The target is the copper resistance protein CopZ from Pseudomonadota: MPTFDVRGMTCGHCVKAVTASIHELDPAARVDVDLAGGVVKVESDRPAEAIANAIVEAGYEARPVS

The starting binder is an antibody Fv, numbered sequentially along its heavy (H:) and light (L:) chains: VH: QVQLQESGPGLVKPSETLSLTCTVSGGSISSSGYAWGWIRQPPGKGLEWIGSIYYQGITDYNPSLKSRVTISVDTSKNQFSLKMNSMTAADTAVYYCARSRHERGGGPGGGVYFFFDYWGQGTLVTVSS VL: QSALTQPPSVSGAPGQRVAISCTGSSAIFGDGNEIHWYQQLPRTAPKLLIYGSSERPSGVPDRFSGSQSGTSASLVITGLQPEDEADYFCQSIDEDIDLSVFGTGTKVTVL

The two are predicted to dock like this:
Amino acid sequence: MPTFDVRGMTCGHCVKAVTASIHELDPAARVDVDLAGGVVKVESDRPAEAIANAIVEAGYEARPVS
Amino acid sequence: QVQLQESGPGLVKPSETLSLTCTVSGGSISSSGYAWGWIRQPPGKGLEWIGSIYYQGITDYNPSLKSRVTISVDTSKNQFSLKMNSMTAADTAVYYCARSRHERGGGPGGGVYFFFDYWGQGTLVTVSS
Amino acid sequence: QSALTQPPSVSGAPGQRVAISCTGSSAIFGDGNEIHWYQQLPRTAPKLLIYGSSERPSGVPDRFSGSQSGTSASLVITGLQPEDEADYFCQSIDEDIDLSVFGTGTKVTVL
Repeated sequence: MPTFDVRGMTCGHCVKAVTASIHELDPAARVDVDLAGGVVKVESDRPAEAIANAIVEAGYEARPVS
Repeated sequence: QVQLQESGPGLVKPSETLSLTCTVSGGSISSSGYAWGWIRQPPGKGLEWIGSIYYQGITDYNPSLKSRVTISVDTSKNQFSLKMNSMTAADTAVYYCARSRHERGGGPGGGVYFFFDYWGQGTLVTVSS
Repeated sequence: QSALTQPPSVSGAPGQRVAISCTGSSAIFGDGNEIHWYQQLPRTAPKLLIYGSSERPSGVPDRFSGSQSGTSASLVITGLQPEDEADYFCQSIDEDIDLSVFGTGTKVTVL
């Protein structure tokens, strides 16, 4: 299950924007956002790189957690 | 160029439900990177954000209104809608639909900010018996 | 507190400079939040005037400018013209309650 460190999420509006961008890639994805921790977990069959790119397209920095 | 047009009744009785529709033309409601919002303005007063929706169905509501507001989208008609339950005289206002665009901010932390770049003409809704 | 406060009115003669302040709490001005400005001509819908504190959309004259410092933002109109007579609203996000919030509004009168 891909997990991402995401920077720039400051409020609930950001959570909605990130979730919408991931759903553009994979409408069936389950997205769990830890706003305080800056962590996004995604249940999806899509590659981690594609998910990270979706988060970047929403305007944030995203790094897979190794 | 994207244009937005509100439609719905201009008069609503107290305790009833307001139902408004915004029709988007000159562009697709399914366009990436946008949310679709409702804002109201009581006569002679300021602007109040009601809520927004992404075409995927993700909603974002004003916390003070959330319990009685539902925003929905119909991508096949290029429309989004507002339902607001339990209307009172205090809800009399001009209701606007608008497109929300988000942009990467330049401040410390580099946050993303949301602003409304296109607005409908507005529709007056009066709550009166 | 959590509101964006603006002076109720400002005025100037044609050709002059006017400035409109927008002040708020650290919940709005902290964490790199940006301020956006809207012009509302009489009996019309608001129109985006400035976004990201200082960016002008295409079609907005360069006599409109915005800036932000501390817990305050400012919209400046230079070369004031009769068609600038309107209400002006700032807007941002209150991060404590996840609210998209508009300022109290400022009426600009051209003398």

Every structure and effect here is computed, by comparing modelled interfaces, rather than measured.

The first design carries H:D60E/H:G110F and is predicted to bind about as tightly as the starting Fv, which remains the template. In CDR-H2, the longer glutamate reproduces the aspartate's hydrogen bond to target H13 and its packing on H13 and K16 (unprefixed residues are the target's). In CDR-H3, phenylalanine only grazes G8, as glycine does, so the ring adds little contact.

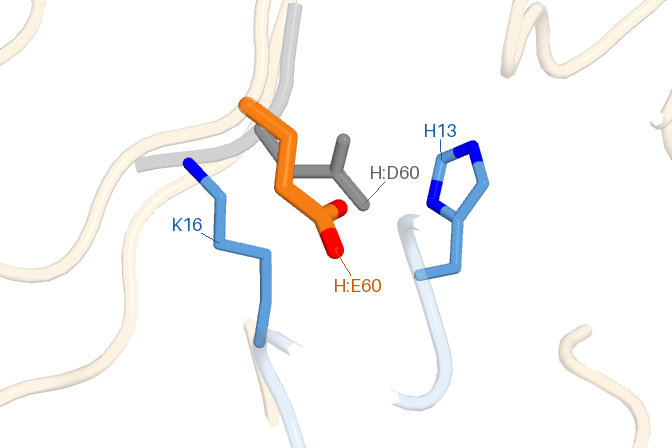
H:D60E beside H13 and K16, with the old side chain gray, the new one orange and target residues blue. In every panel, a dashed line is a polar contact in that particular model; the description keeps to bonds found in a majority of the models.

For the H:S32Y variant, binding probably deteriorates. This CDR-H1 serine hydrogen-bonds to E24 on a target helix. Tyrosine also has a hydroxyl, but carries it much farther from the backbone. Its placement is too uncertain here for the contacts to explain the loss.

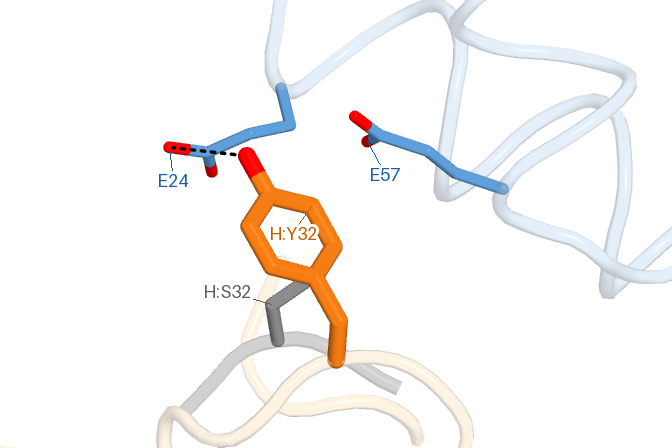
H:S32Y with target E24 and E57.

According to the prediction, H:T59S/H:H102R binds better than the template, and it takes over that role. The backbone hydrogen bond from H:59 in CDR-H2 to K16 is unchanged. In CDR-H3, histidine bonds only to the backbone of A58, whereas arginine bonds to the backbones of both E57 and A58 and packs on A58. A long hydrogen-bond donor suits exposed carbonyls, which may explain the gain, although the two mutations are not separated.

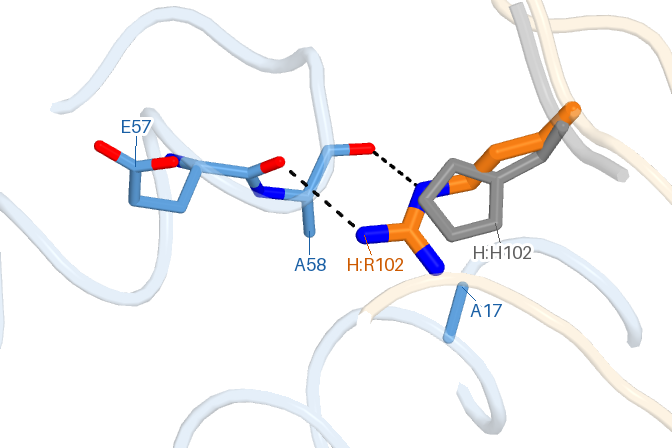
H:H102R with target A17, E57 and A58.

Given L:S100D, the binder will likely hold the target more tightly. The CDR-L3 serine hardly reaches H13, but aspartate packs against it and forms a hydrogen bond. A carboxylate is a good partner for an imidazole NH, and this pairing seems to outweigh two lost contacts with H13: the packing of H:D60 and a backbone hydrogen bond from L:D98. The mutation joins the template.

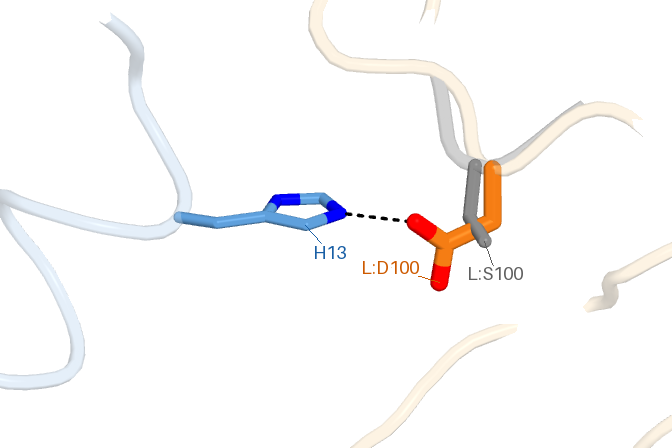
L:S100D with target H13.

Set against the template, H:S32Y/H:I58E is predicted to bind more weakly. Tyrosine gives up the serine's bond to E24, packs on E24 and E57, and hydrogen-bonds to S21 and the backbones of E57 and A58. Meanwhile H:R102 loses its bond to E57. In CDR-H2, glutamate keeps the isoleucine's packing on K16, T19 and A20 and adds a bond to H23. These new contacts do not account for a loss. Partly burying a charge may be costly, but H:S32Y is already unfavorable alone.

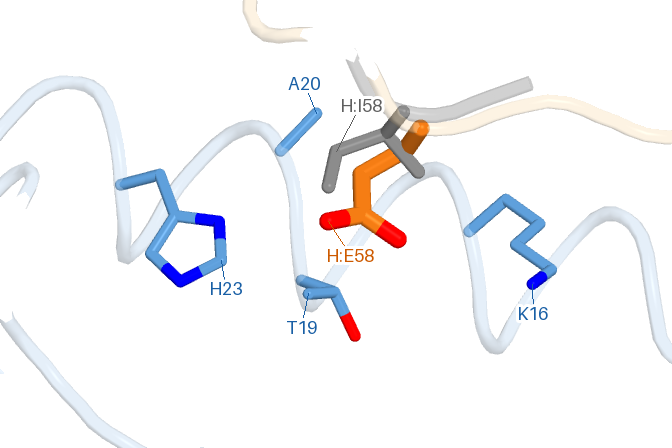
H:I58E with target K16, T19, A20 and H23.

The H:S32E/H:Q56H variant engages the modelled target far less strongly than the template does. Glutamate replaces a hydrogen bond to E24 with a like charge close beside it, a probable source of repulsion. In CDR-H2, histidine loses the glutamine's packing and backbone hydrogen bond at A20, instead bonding to the backbone of H23 and lying against H23, E24 and P27. H:R102 again loses E57. Either mutation could contribute.

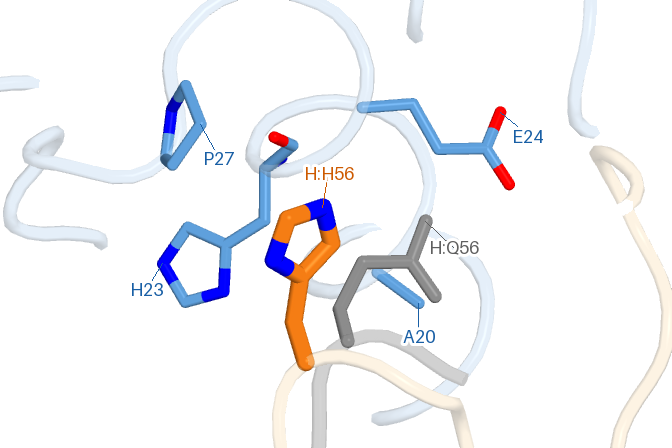
H:Q56H with target A20, H23, E24 and P27.

The next design carries H:G111T/L:E95R and is predicted to be a tighter binder, so it becomes the template. In CDR-H3, threonine packs on T10, where glycine only skims G8. Its neighbor H:V112 leaves G59 and gains a backbone-to-backbone hydrogen bond with G8. H:R104 adds packing on E61, and H:R102 trades its E57 bond for packing on A17. In CDR-L3, arginine gives up the glutamate's bond to T10 and packing on C11. Replacing a flexible glycine may settle CDR-H3 against the target loop, but the gain belongs to the pair.

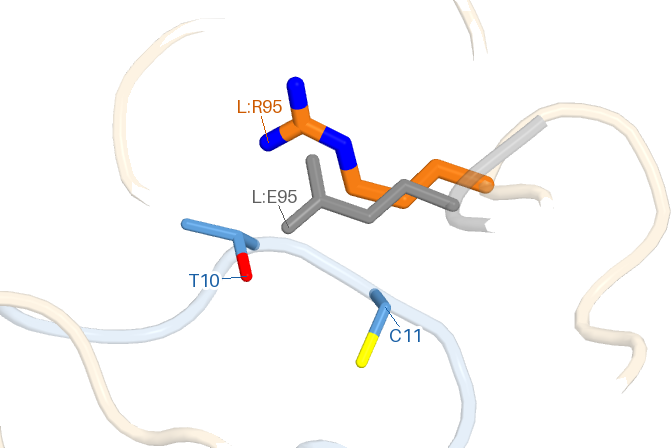
L:E95R with target T10 and C11.

For H:S59L/H:R104Y, predicted binding falls sharply. Leucine preserves the backbone bond to K16. In CDR-H3, however, the arginine's salt bridge and packing with E61, on a target strand, give way to tyrosine packing on G59, and H:R102 loses contact with A17. A neutral ring cannot complement the charge of E61, which plausibly explains part of the drop.

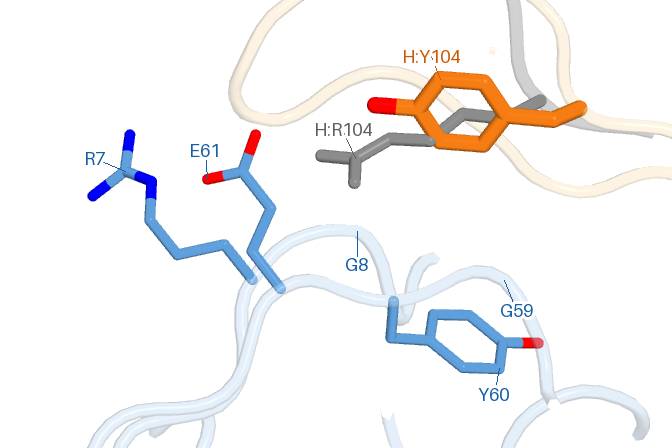
H:R104Y with target R7, G8, G59, Y60 and E61.

According to the prediction, L:I93T binds much as the template does, and it is not adopted. The CDR-L3 isoleucine packs on C11 and H13, while the smaller threonine only brushes them. L:D98 also loses its packing on G12. These contacts appear to contribute little.

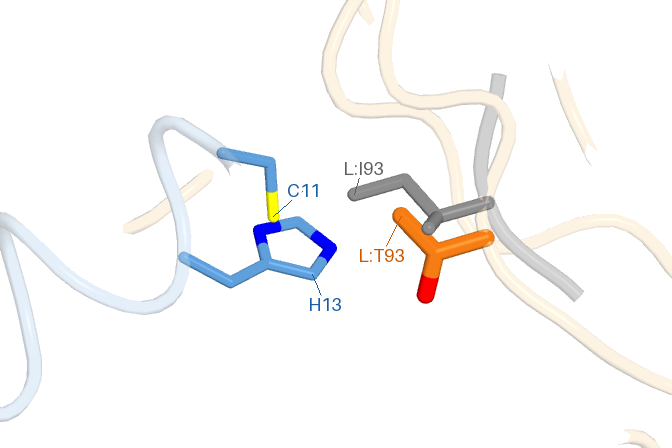
L:I93T with target C11 and H13.

Given H:R102W, the binder will likely bind far worse. Tryptophan retains a hydrogen bond to the backbone of A58 but loses the arginine's packing on A17 and A58. Histidine makes that bond too, so the bond alone seems insufficient. The site apparently favors a flexible, positive side chain that can lie along both alanines over a rigid ring.

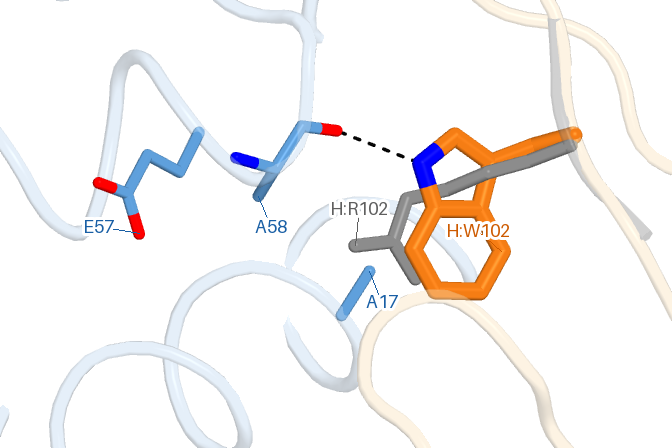
H:R102W with target A17, E57 and A58.

When L:I93T/L:L99E is compared with the template, the two are expected to bind about equally. Threonine packs on C11 and H13 this time, as isoleucine does, and L:D98 gains contact with C11. At L:99, also in CDR-L3, leucine has no consistent target contact and glutamate merely grazes H13. An acid near this histidine seems to offer little without a direct bond. The template stands.

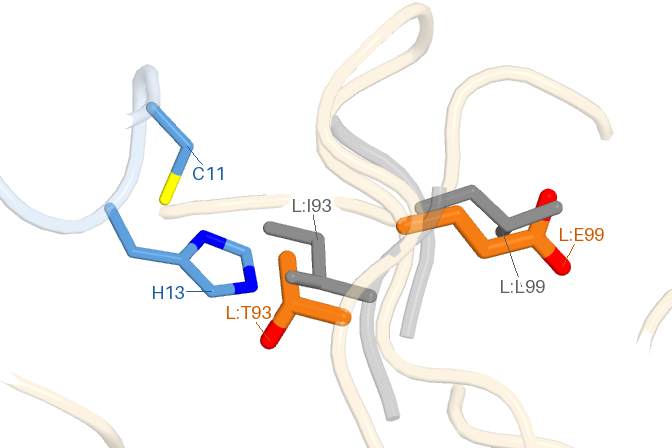
L:I93T/L:L99E with target C11 and H13.

With H:S59L alone, the binder engages the modelled target less strongly. The backbone bond to K16 persists, and the one loss is elsewhere, a hydrogen bond from H:Y55 to E24. The contacts give no direct explanation, though the larger side chain may disturb CDR-H2. Since H:S59L/H:R104Y fares worse still, H:R104Y probably carries a cost of its own.

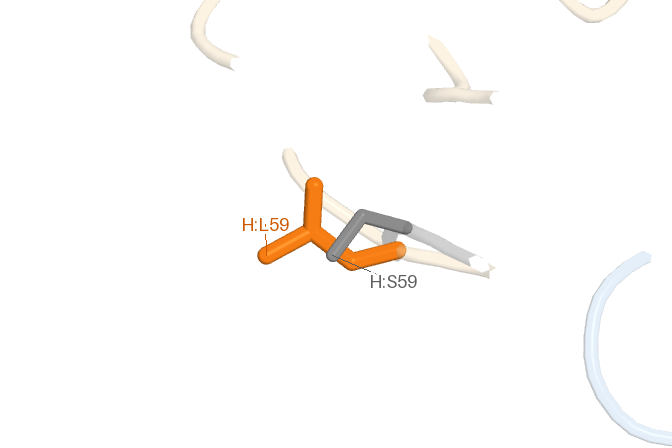
H:S59L, with no target residue close enough to be drawn.

The design with L:E34Y/L:I93T is predicted to be about as tight a binder as the template, which is retained. Neither glutamate nor tyrosine at L:34, in CDR-L1, makes lasting contact with the target, so exchanging a charge for a ring has little to act on. Threonine touches C11 and H13 only lightly.

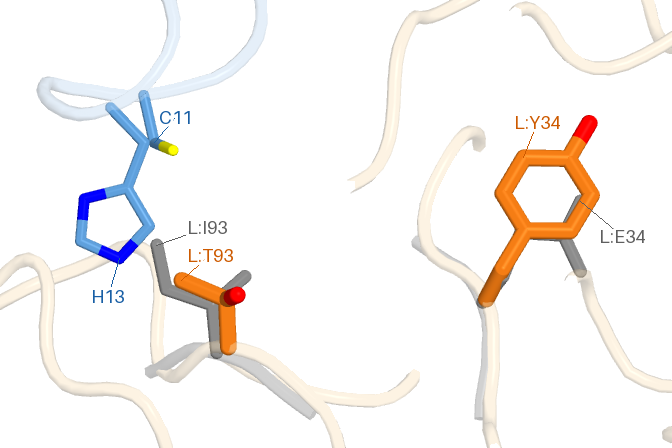
L:I93T/L:E34Y with target C11 and H13.

For L:I28V/L:I93T, binding probably stays about the same, and neither mutation is kept. Valine shortens a CDR-L1 side chain that has no regular contact with the target before or after. Threonine again loosens the packing on C11 and H13 without evident cost.

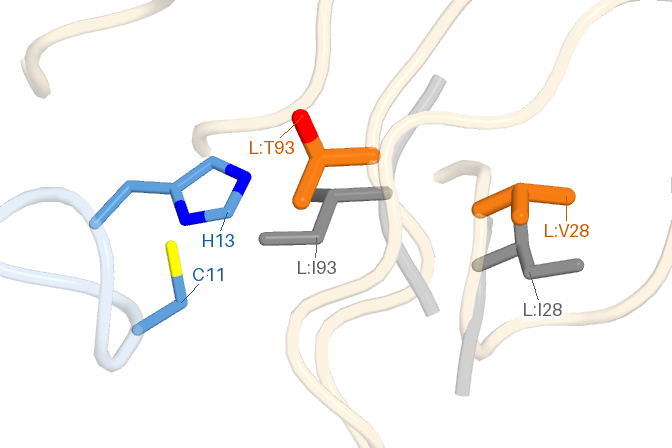
L:I93T/L:I28V with target C11 and H13.

According to the prediction, H:S30R/H:Y55F binds about as well as the template, which stays in place. In CDR-H1, serine just reaches E24, and arginine forms no stable contact despite its complementary charge. In CDR-H2, removing the tyrosine hydroxyl turns a hydrogen bond with E24 into packing. That bond therefore looks dispensable, unless the mutations offset each other.

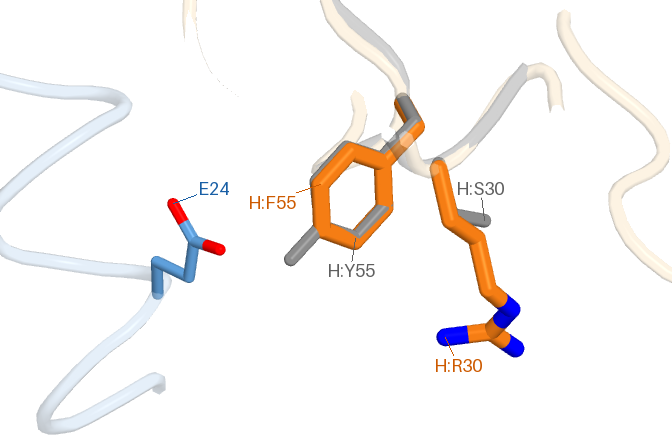
H:Y55F/H:S30R with target E24.

Given H:I58T/H:F114Y, the binder is expected to bind much worse. In the template, H:I58 covers K16, T19 and A20, and H:F114 in CDR-H3 covers H13, C14 and A17, all on one helix. Neither replacement can be placed reliably. Both bring a hydroxyl to a packing surface, where it may go unpaired, but this is conjecture and the loss cannot be assigned to either.

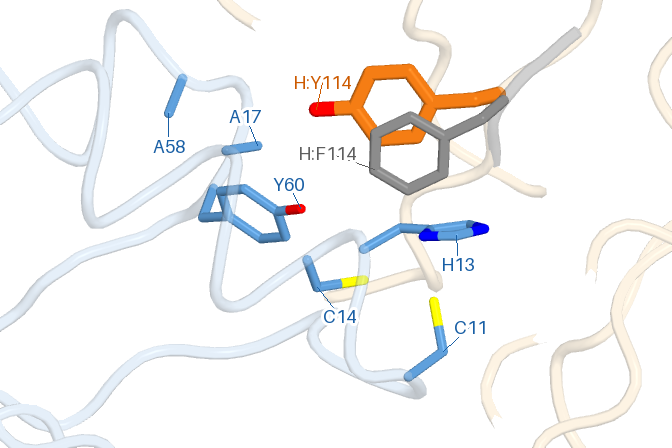
H:F114Y with target C11, H13, C14, A17, A58 and Y60.

Against the template, H:Q56L/L:I93F is predicted to bind far more weakly. Leucine lacks the glutamine's amide, so it cannot bond to the backbone of A20, and it packs on H23 and E24 instead. Phenylalanine keeps the packing on C11 and H13, while H:Y55 loses its bond to E24 and L:D98 its packing on G12. Both designs that replace H:Q56 lose A20 and fare poorly, suggesting that this contact matters, though crowding by phenylalanine is also possible.

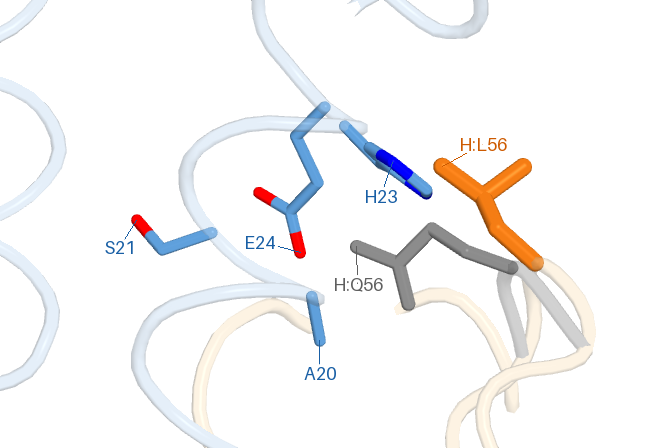
H:Q56L with target A20, S21, H23 and E24.

The H:Y54F/H:R104T variant engages the modelled target much less strongly than the template does. In CDR-H2, phenylalanine preserves the tyrosine's packing on K16, A17 and A20, but the short threonine loses E61 altogether. H:S32 also loses its bond to E24, and H:Q56 exchanges its A20 bond for one to E24. As with H:R104Y, the missing salt bridge is a likely cause, although removing the H:Y54 hydroxyl may contribute.

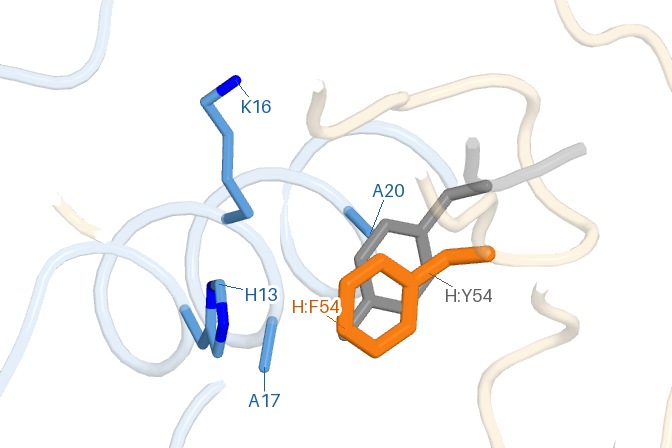
H:Y54F with target H13, K16, A17 and A20.

The best design is the template carrying H:T59S/H:H102R/H:G111T/L:E95R/L:S100D. Its interface is modelled with confidence, and it is predicted to bind far better than the starting Fv.

Its sequence is: VH: QVQLQESGPGLVKPSETLSLTCTVSGGSISSSGYAWGWIRQPPGKGLEWIGSIYYQGISDYNPSLKSRVTISVDTSKNQFSLKMNSMTAADTAVYYCARSRRERGGGPGGTVYFFFDYWGQGTLVTVSS VL: QSALTQPPSVSGAPGQRVAISCTGSSAIFGDGNEIHWYQQLPRTAPKLLIYGSSERPSGVPDRFSGSQSGTSASLVITGLQPEDEADYFCQSIDRDIDLDVFGTGTKVTVL

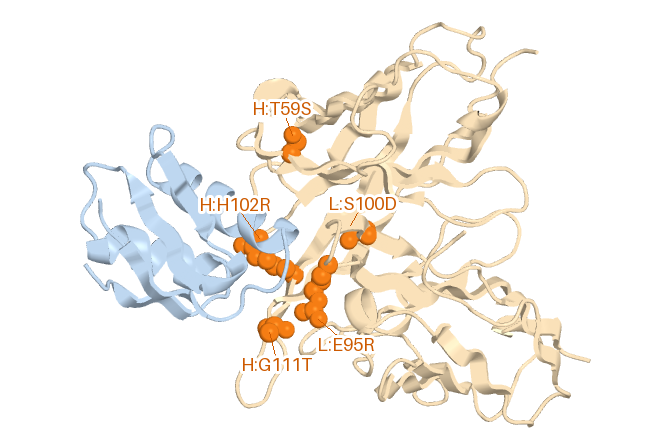
The final complex, with the target pale blue, the binder pale orange and the side chains that differ from the start as orange spheres.

The predictions favor a binder that covers the target helix from H13 to A20 with hydrophobic and aromatic side chains, here H:W49, H:Y54, H:I58 and H:F114, and surrounds them with well-placed polar groups. H13 suits carboxylates that bond to it directly, at L:100 and H:60, with glutamate apparently tolerated at the latter. Farther along, the favored partners are glutamine at H:56 for the backbone of A20 and a small, neutral hydrogen-bond donor at H:32 for E24.

Beside this helix, the predictions favor arginine at H:102, to lie on A17 and A58 and bond to the A58 backbone, and at H:104, to pair with E61. The loop at G8 and T10 is met by the backbone of H:V112 and by threonine at H:111, which arrives together with L:E95R. L:93 accepts isoleucine or threonine, and the changes tried in CDR-L1 make little difference.

The clearest things to avoid, each disfavored alone, are tryptophan at H:102, tyrosine at H:32 and leucine at H:59. Paired mutations also argue, less conclusively, against placing an acid beside E24, removing the charge at H:104, replacing H:Q56, and making H:I58 or H:F114 more polar.